The antibody covered a mostly helical face of an ArnR1-like winged helix-turn-helix domain-containing protein from a Hadesarchaea archaeon. Two neighbouring tryptophans and a leucine gave this surface a nonpolar centre, bordered by lysines and acidic side chains.

Target sequence: MGITEDIQWLKSDEGSLLTIFAIIAKSGPCSLRQIKMSYSKNGDWWPVKLYVKMLEEKKIVEEREGEYSLTEYGKKILETIKATEDLTAL

Starting antibody Fv: VH: EVQLVESGGGLVQPGGSLRLSCAASGFTLDDDAIHWVRQAPGKGLEWVASIYTEMDSTSYADSVKGRFTISADTSKNTAYLQMNSLRAEDTAVYYCARLDVDLDTSRGGTPTLSSYWGQGTLVTVSS VL: DIQMTQSPSSLSASVGDRVTITCRASQSVGSILAWYQQKPGKAPKLLIYSAGRLASGVPSRFSGSRSGTDFTLTISSLQPEDFATYYCQQFRTSRWTFGQGTKVEIK

The two are predicted to dock like this:
């Protein structure tokens, strides 16, 4: 249940979760379509809905009226990553 | 209730054409992708084509590219597979399919994946 | 395209046996892999998704696991209704690919 474990989990699946996290962090509140459009320039968008729901399950993102944004916990993860890593490369 | 129903299968000669339909109910067709998957007699599953109208996206297996065209009519909530220049190796049961991801609140927000398949429609390409 | 190599192509087992089916992806698909059961004359039925999550209504004797690009479907105690052909499928890309199938026959 630590931020370190969740950051390692975000890097799983070839960094796809982290990429989607970064899109939401940068562009939120944003729709699933907007996330798919941003993600597709880096690969196939087919799994985006599943990845977004996995982030929601972990309470890293939240959905309100079709738009996704970081939770307070998600913002804490973002701050930790910014202190130790470069999200702009994602 | 989500339901997919294929129609349009039948017997056709090599070089002929056939149009398959996939009528959807219980969801709006353009909410996610619709896929065609086929299965030759006694063989495994082979993906054929996908359409996702919201993303303006179509894709095709190499074995059918240039011969098959996937399309959708959102006013009829129906996807189509136009099959031209048919060959004996196209003989199969053709399924339409959809994968949906739901966040089931009764499970505390755990994502669930549902797959929906029609009953299949048989296409036989024979001299 | 991503090739899915499934093993074995067929097996025979008795009721109560533990059955293991494997699937190897030719390149990484992350956890974006599903397992299906298909009985003769029927459409495939989803069993497992995200490598190890059970689909709704699927008995707990079914489980899935992942190690890198190797995926495993396990039936912990085979039942008579488990006679079927099983397929793995990657859906990480828009160009879906399936394993060739494993026919499970009950002795």
């Amino acid at each position: 249940m630590g931020i370190t474990e969740d950051i390692q989990w975000l890097k799983s699946d070839e960094g796809s979760l982290l990429t989607i996290f970064a899109i939401i962090a940068k562009s939120g509140p944003c729709s699933l379509r907007q996330i798919k459009m941003s993600y597709s320039k880096n690969g196939d968008w087919w799994p985006v809905k599943l990845y977004v729901k996995m982030l929601e399950e972990k309470k890293i993102v939240e959905e309100r009226e079709g738009e996704y944004s970081l939770t307070e916990y998600g913002k804490k993860i973002l701050e930790t990553i910014k202190a130790t890593e470069d999200l702009t490369a994602l | 209730e989500v339901q997919l129903v294929e129609s349009g299968g039948g017997l056709v000669q090599p070089g002929g054409s056939l149009r398959l339909s996939c009528a959807a109910s219980g969801f709006t067709l353009d909410d996610d992708a619709i896929h065609w998957v086929r299965q030759a007699p006694g063989k495994g599953l082979e993906w054929v084509a996908s359409i996702y109208t919201e993303m303006d996206s179509t894709s095709y297996a190499d074995s059918v590219k240039g011969r098959f065209t996937i399309s959708a009519d959102t006013s009829k909530n129906t996807a189509y597979l136009q099959m031209n220049s048919l060959r004996a190796e196209d003989t199969a049961v053709y399924y339409c399919a959809r994968l949906d991801v739901d966040l089931d609140t009764s499970r505390g927000g755990t994502p669930t994946l549902s797959s929906y398949w029609g009953q299949g429609t048989l296409v036989t390409v024979s001299s | 395209d991503i090739q899915m190599t499934q093993s074995p192509s067929s097996l025979s087992a008795s009721v109560g046996d533990r059955v293991t089916i494997t699937c190897r992806a030719s390149q990484s698909v992350g956890s974006i892999l599903a397992w299906y059961q298909q009985k003769p004359g029927k459409a495939p039925k989803l069993l497992i998704y995200s490598a190890g999550r059970l689909a709704s209504g699927v008995p707990s004797r079914f489980s899935g696991s992942r190690s890198g690009t190797d995926f495993t479907l396990t039936i912990s105690s085979l039942q008579p209704e488990d006679f079927a052909t099983y397929y793995c499928q990657q859906f990480r890309t828009s160009r879906w690919t399936f394993g060739q199938g494993t026919k499970v026959e009950i002795k």

Every structure and outcome here reflects a computed prediction of the interface, with nothing measured in a laboratory. Residues are numbered sequentially along each chain. Each mutant was made from, and compared with, the best design so far, called the baseline.

## Mutant 1: heavy-chain 111

Leucine in place of heavy-chain Pro111, in CDR-H3, was expected to help greatly and became the baseline. Proline had rested against the target's Lys53, Met54 and Glu57. Leucine exchanged Met54 for Leu50 and added a backbone hydrogen bond to Glu57. Proline has no amide hydrogen to donate, so leucine probably supplied that donor while keeping the side chain nonpolar.

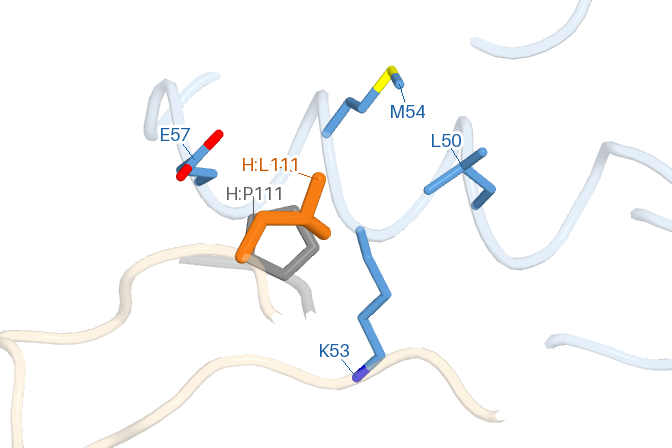
Leucine in place of heavy-chain Pro111 beside target Leu50, Lys53, Met54 and Glu57, with the old side chain gray, the new one orange and target residues blue. Throughout, dashed lines are the polar contacts of just the one model drawn; some don't hold up in repeat predictions, and the text doesn't count them.

## Mutant 2: heavy-chain 55, light-chain 28

Arginine in place of heavy-chain Met55, with aspartate in place of light-chain Ser28, was expected to hurt. Methionine had touched the target's Lys36, Met37 and Trp45, whereas arginine kept only Trp45. Aspartate replaced a hydrogen bond to target Glu14 with a close approach of like charges, and light-chain Ser31 lost its bonds to target Asp13. Either mutation could have been responsible.

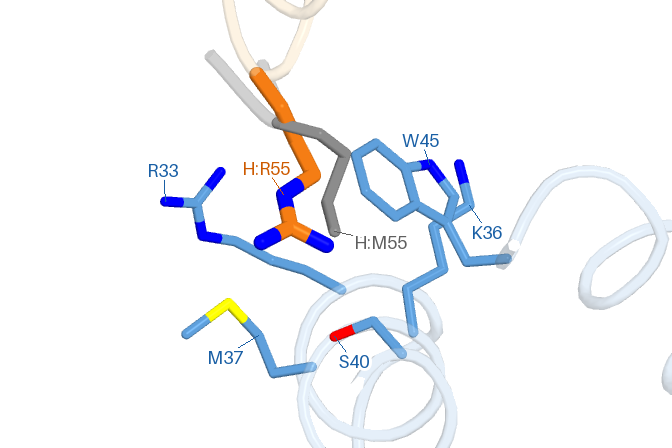
Arginine in place of heavy-chain Met55, with target Arg33, Lys36, Met37, Ser40 and Trp45.

## Mutant 3: heavy-chain 111, light-chain 30

Serines in place of heavy-chain Leu111 and light-chain Gly30 were together expected to hurt. Ser111 kept the backbone bond to target Glu57 and added another hydrogen bond there, but lost Leu50. Ser30 gained a bond to target Glu14, while light-chain Arg92 lost one to target Ser16. The new polar contacts apparently did not repay the losses.

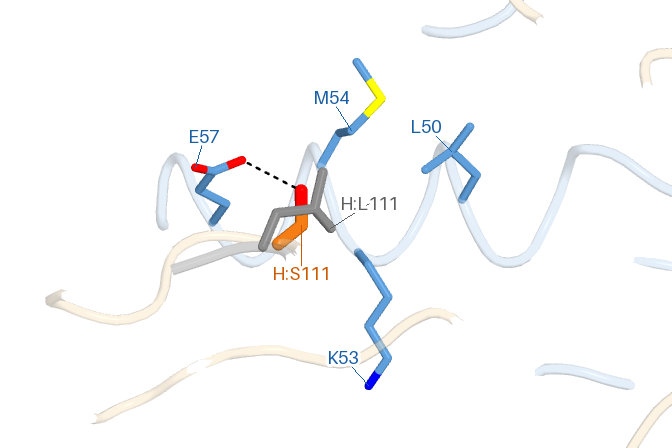
Serine in place of heavy-chain Leu111, with target Leu50, Lys53, Met54 and Glu57.

## Mutant 4: heavy-chain 103

With isoleucine in place of heavy-chain Leu103, little difference was expected, and the baseline stayed. Both isomers lay against the target's Lys53, Glu56 and Glu57, whose carbon stems seemed to accept either branching pattern.

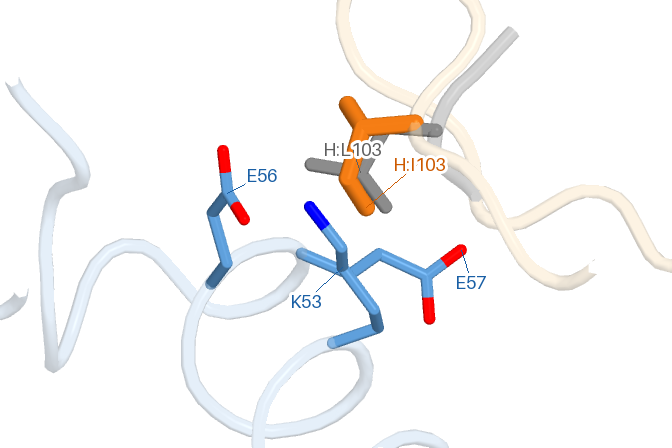
Isoleucine in place of heavy-chain Leu103, with target Lys53, Glu56 and Glu57.

## Mutant 5: heavy-chain 102 and 111, light-chain 93

Tyrosine in place of heavy-chain Asp102, glycine in place of heavy-chain Leu111 and valine in place of light-chain Thr93 were expected to hurt. Tyrosine gave up a salt bridge to target Lys53 and found no lasting partner. Glycine retained the backbone bond to target Glu57 but none of leucine's packing. Valine's closer contact with target Asp44 seemed insufficient compensation.

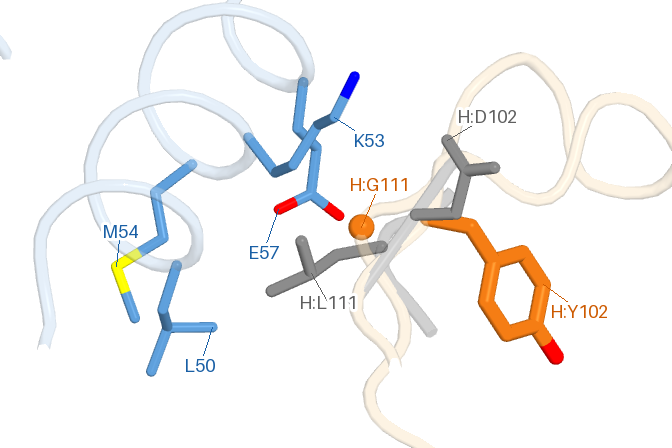
Glycine and tyrosine in place of heavy-chain Leu111 and Asp102, with target Leu50, Lys53, Met54 and Glu57.

## Mutant 6: heavy-chain 52, 55 and 101

Three heavy-chain mutations, methionine in place of Tyr52, tryptophan in place of Met55 and glutamine in place of Val101, were expected to hurt. Met52 lost tyrosine's hydrogen bond to target Lys36, while Trp55 kept its predecessor's partners. Valine had touched the target's Lys49, Leu50 and Lys53, but polar glutamine reached only Leu50. Light-chain bonds to target Asp13 also vanished, leaving several possible causes.

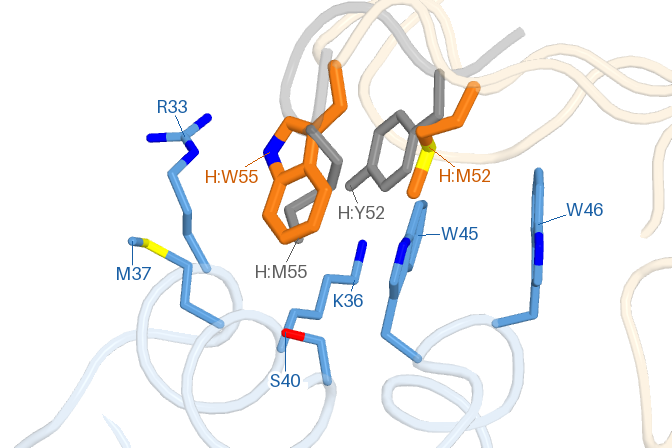
Tryptophan and methionine in place of heavy-chain Met55 and Tyr52, with target Arg33, Lys36, Met37, Ser40, Trp45 and Trp46.

## Mutant 7: heavy-chain 101, light-chain 92

Tyrosine in place of heavy-chain Val101, with threonine in place of light-chain Arg92, was expected to hurt badly. Tyrosine lost target Lys53, and heavy-chain Leu111 lost target Leu50, perhaps because the ring crowded CDR-H3. The short threonine gave up arginine's hydrogen bond to target Ser16 and only grazed Pro47.

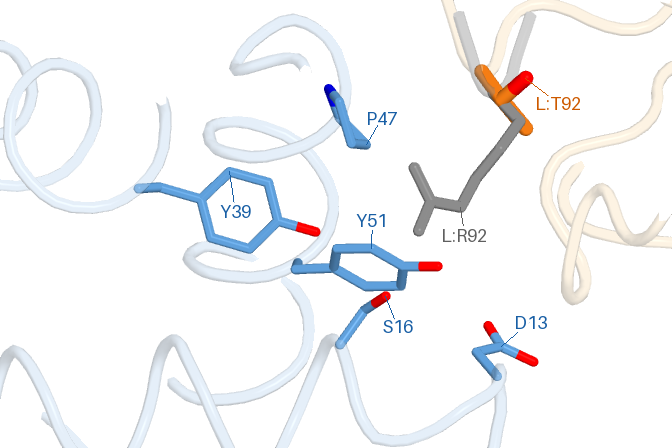
Threonine in place of light-chain Arg92, with target Asp13, Ser16, Tyr39, Pro47 and Tyr51.

## Mutant 8: heavy-chain 100 and 111

In the heavy chain, threonine in place of Asp100 and asparagine in place of Leu111 were expected to hurt. Neutral threonine could not keep the salt bridge to target Lys49. Asparagine bonded to the backbone of target Lys53 but left Leu50, and heavy-chain Leu103 lost its packing against the helix. Lost charge pairing and lost nonpolar contact were both plausible causes.

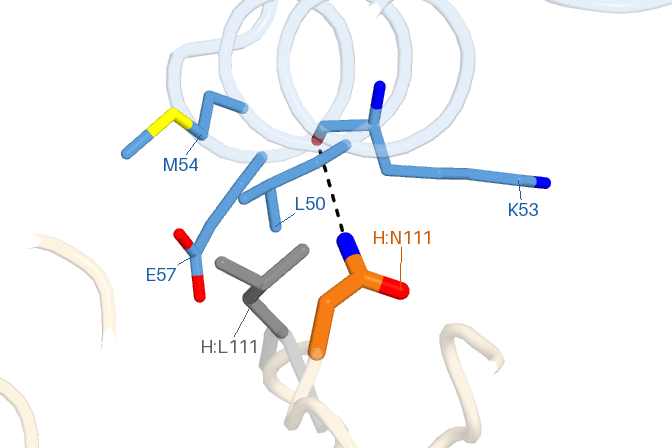
Asparagine in place of heavy-chain Leu111, with target Leu50, Lys53, Met54 and Glu57.

## Mutant 9: light-chain 31, 50 and 53

Tyrosine in place of Ser31, aspartate in place of Ser50 and phenylalanine in place of Arg53, all in the light chain, were expected to hurt severely. Neither ring found a stable contact, so serine's hydrogen bonds to target Asp13 and arginine's salt bridge to target Glu57 disappeared. Aspartate, like the serine before it, only skimmed target Leu50 and Met54. The combination probably matched the acidic border poorly.

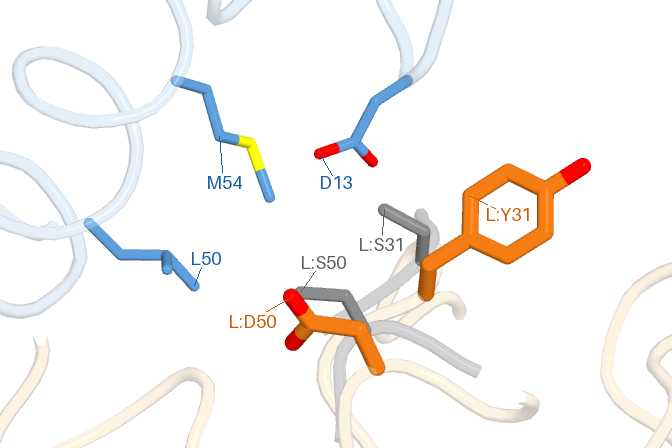
Aspartate and tyrosine in place of light-chain Ser50 and Ser31, with target Asp13, Leu50 and Met54.

## Mutant 10: light-chain 92

Lysine in place of light-chain Arg92 was expected neither to help nor to hurt, and was not kept. Arginine's contacts with target Ser16 and Pro47 gave way to a salt bridge with Glu14, suggesting that a long, positive side chain could find alternative partners here.

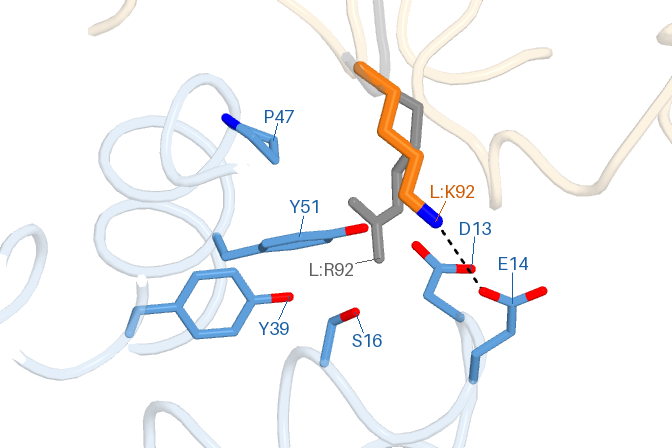
Lysine in place of light-chain Arg92, with target Asp13, Glu14, Ser16, Tyr39, Pro47 and Tyr51.

## Mutant 11: heavy-chain 52 and 58

Serine in place of heavy-chain Tyr52 and isoleucine in place of heavy-chain Thr58, both in CDR-H2, were expected to help and entered the baseline. Serine kept target Trp45 but released Lys36, which formed a salt bridge with heavy-chain Glu54. Light-chain Phe91 gained a backbone bond to target Trp46. Removing the ring may have let the loops settle differently, although position 58, without steady target contact before or after, could have contributed indirectly.

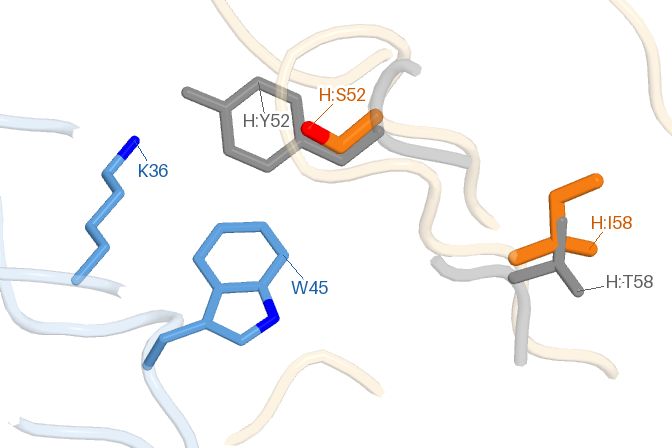
Serine and isoleucine in place of heavy-chain Tyr52 and Thr58, with target Lys36 and Trp45.

## Mutant 12: heavy-chain 111

No clear change was expected from valine in place of heavy-chain Leu111, so leucine stayed. Valine traded target Leu50 for packing against Met54 and Glu57, keeping Lys53 and the backbone bond to Glu57. That bond together with a branched nonpolar side chain seemed to matter more than reaching Leu50.

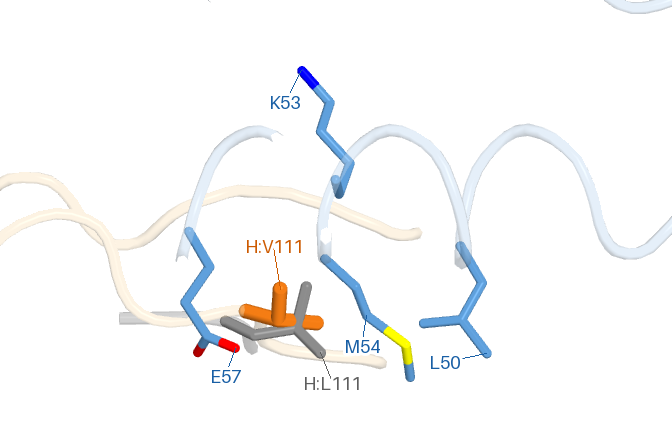
Valine in place of heavy-chain Leu111, with target Leu50, Lys53, Met54 and Glu57.

## Mutant 13: heavy-chain 55, 103 and 111

Arginine in place of Met55, isoleucine in place of Leu103 and valine in place of Leu111 made a heavy-chain mutant in which the changes were expected to hurt. Isoleucine and valine made the contacts seen when each had been tolerated alone. Arginine gained a hydrogen bond to target Ser40 but lost Met37 and brought positive charge beside Lys36. It was the likeliest cause, though never tested alone.

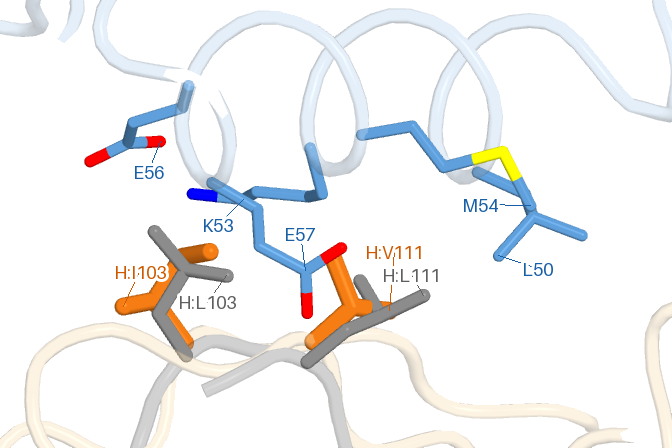
Valine and isoleucine in place of heavy-chain Leu111 and Leu103, with target Leu50, Lys53, Met54, Glu56 and Glu57.

## Mutant 14: light-chain 53

On its own, histidine in place of light-chain Arg53 was expected to hurt. The salt bridge from CDR-L2 to target Glu57 disappeared with no contact replacing it. Shorter and usually uncharged, histidine probably lacked both the reach and the charge required.

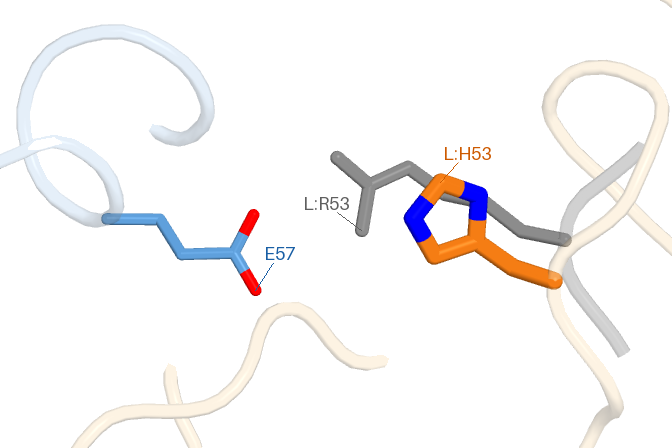
Histidine in place of light-chain Arg53, with target Glu57.

## Mutant 15: heavy-chain 52, light-chain 92

Pairing glycine in place of heavy-chain Ser52 with tyrosine in place of light-chain Arg92 was expected to hurt. Glycine lost most of serine's contact with target Trp45. Tyrosine brushed several target residues without reproducing arginine's hydrogen bonds to Ser16 and Tyr39. Either loss might have explained the result.

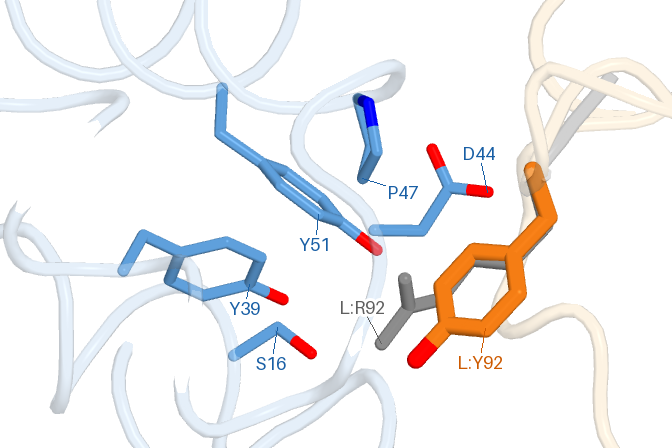
Tyrosine in place of light-chain Arg92, with target Ser16, Tyr39, Asp44, Pro47 and Tyr51.

## Mutant 16: heavy-chain 55 and 103, light-chain 91

Phenylalanine in place of heavy-chain Met55, isoleucine in place of heavy-chain Leu103 and tyrosine in place of light-chain Phe91 were expected to help, and all were carried forward. Phe55 left target Met37 but kept Lys36 and Trp45, added Leu32, Arg33 and Val48, and made a backbone bond to Lys36. Ile103 and Tyr91 kept their predecessors' contacts. The ring's wider fit may have outweighed lost salt bridges to target Lys36 and Lys53, but no mutant isolated it.

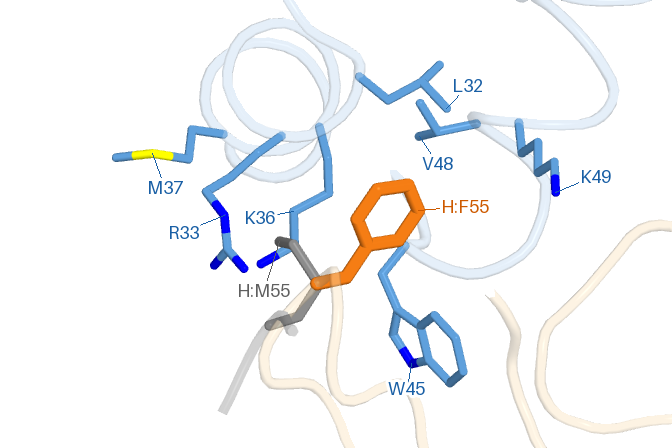
Phenylalanine in place of heavy-chain Met55, with target Leu32, Arg33, Lys36, Met37, Trp45, Val48 and Lys49.

## Mutant 17: heavy-chain 101

Tyrosine in place of heavy-chain Val101, now alone, was expected to hurt greatly. It again kept target Lys49 and Leu50 while losing Lys53, and light-chain Arg92 lost hold of target Asp13. The site probably needed a compact side chain, and this mutation could have explained much of mutant 7's decline.

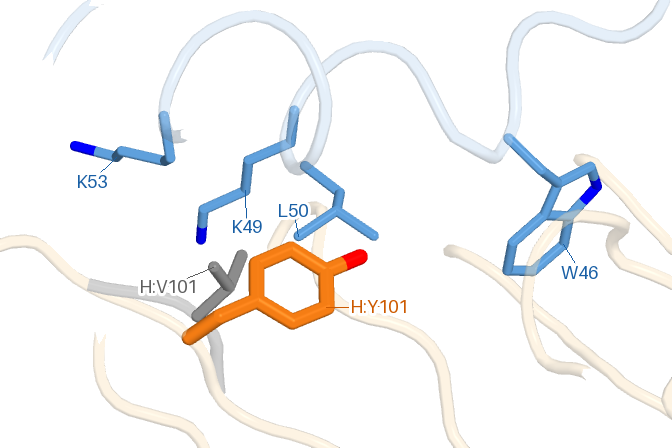
Tyrosine in place of heavy-chain Val101, with target Trp46, Lys49, Leu50 and Lys53.

## What the predictions favored

The best design was mutant 16, with a confidently modelled interface and a predicted large improvement over the start. It carried heavy-chain Ser52, Phe55, Ile58, Ile103 and Leu111, and light-chain Tyr91.

Final sequence: VH: EVQLVESGGGLVQPGGSLRLSCAASGFTLDDDAIHWVRQAPGKGLEWVASISTEFDSISYADSVKGRFTISADTSKNTAYLQMNSLRAEDTAVYYCARLDVDIDTSRGGTLTLSSYWGQGTLVTVSS VL: DIQMTQSPSSLSASVGDRVTITCRASQSVGSILAWYQQKPGKAPKLLIYSAGRLASGVPSRFSGSRSGTDFTLTISSLQPEDFATYYCQQYRTSRWTFGQGTKVEIK

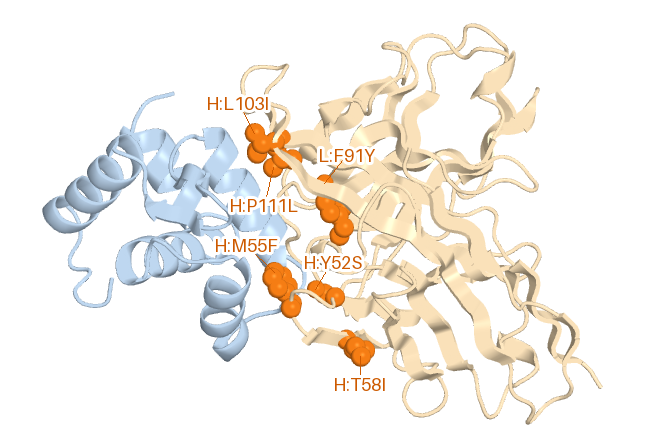
The final complex, with the target pale blue, the antibody pale orange and side chains that differ from the start as orange spheres.

The predictions favored surrounding the target's Trp45 and Trp46 with residues from both chains, and covering its Lys49 to Glu57 stretch with branched nonpolar side chains: valine at heavy-chain 101, leucine or isoleucine at 103, and leucine or valine at 111, whose backbone bonded to Glu57. Near target Trp45, serine at heavy-chain 52 and phenylalanine at 55 belonged to favored combinations. The acidic border suited long, positive side chains, with arginine at light-chain 53 facing Glu57 and arginine or lysine at light-chain 92 near Asp13 and Glu14.

The clearest things to avoid were proline at heavy-chain 111, tyrosine at heavy-chain 101 and histidine at light-chain 53. With less certainty, since they came in combinations, the predictions also disfavored glycine or polar residues at heavy-chain 111, arginine at heavy-chain 55, and light-chain changes that removed partners from the target's acidic residues or set negative charge beside them.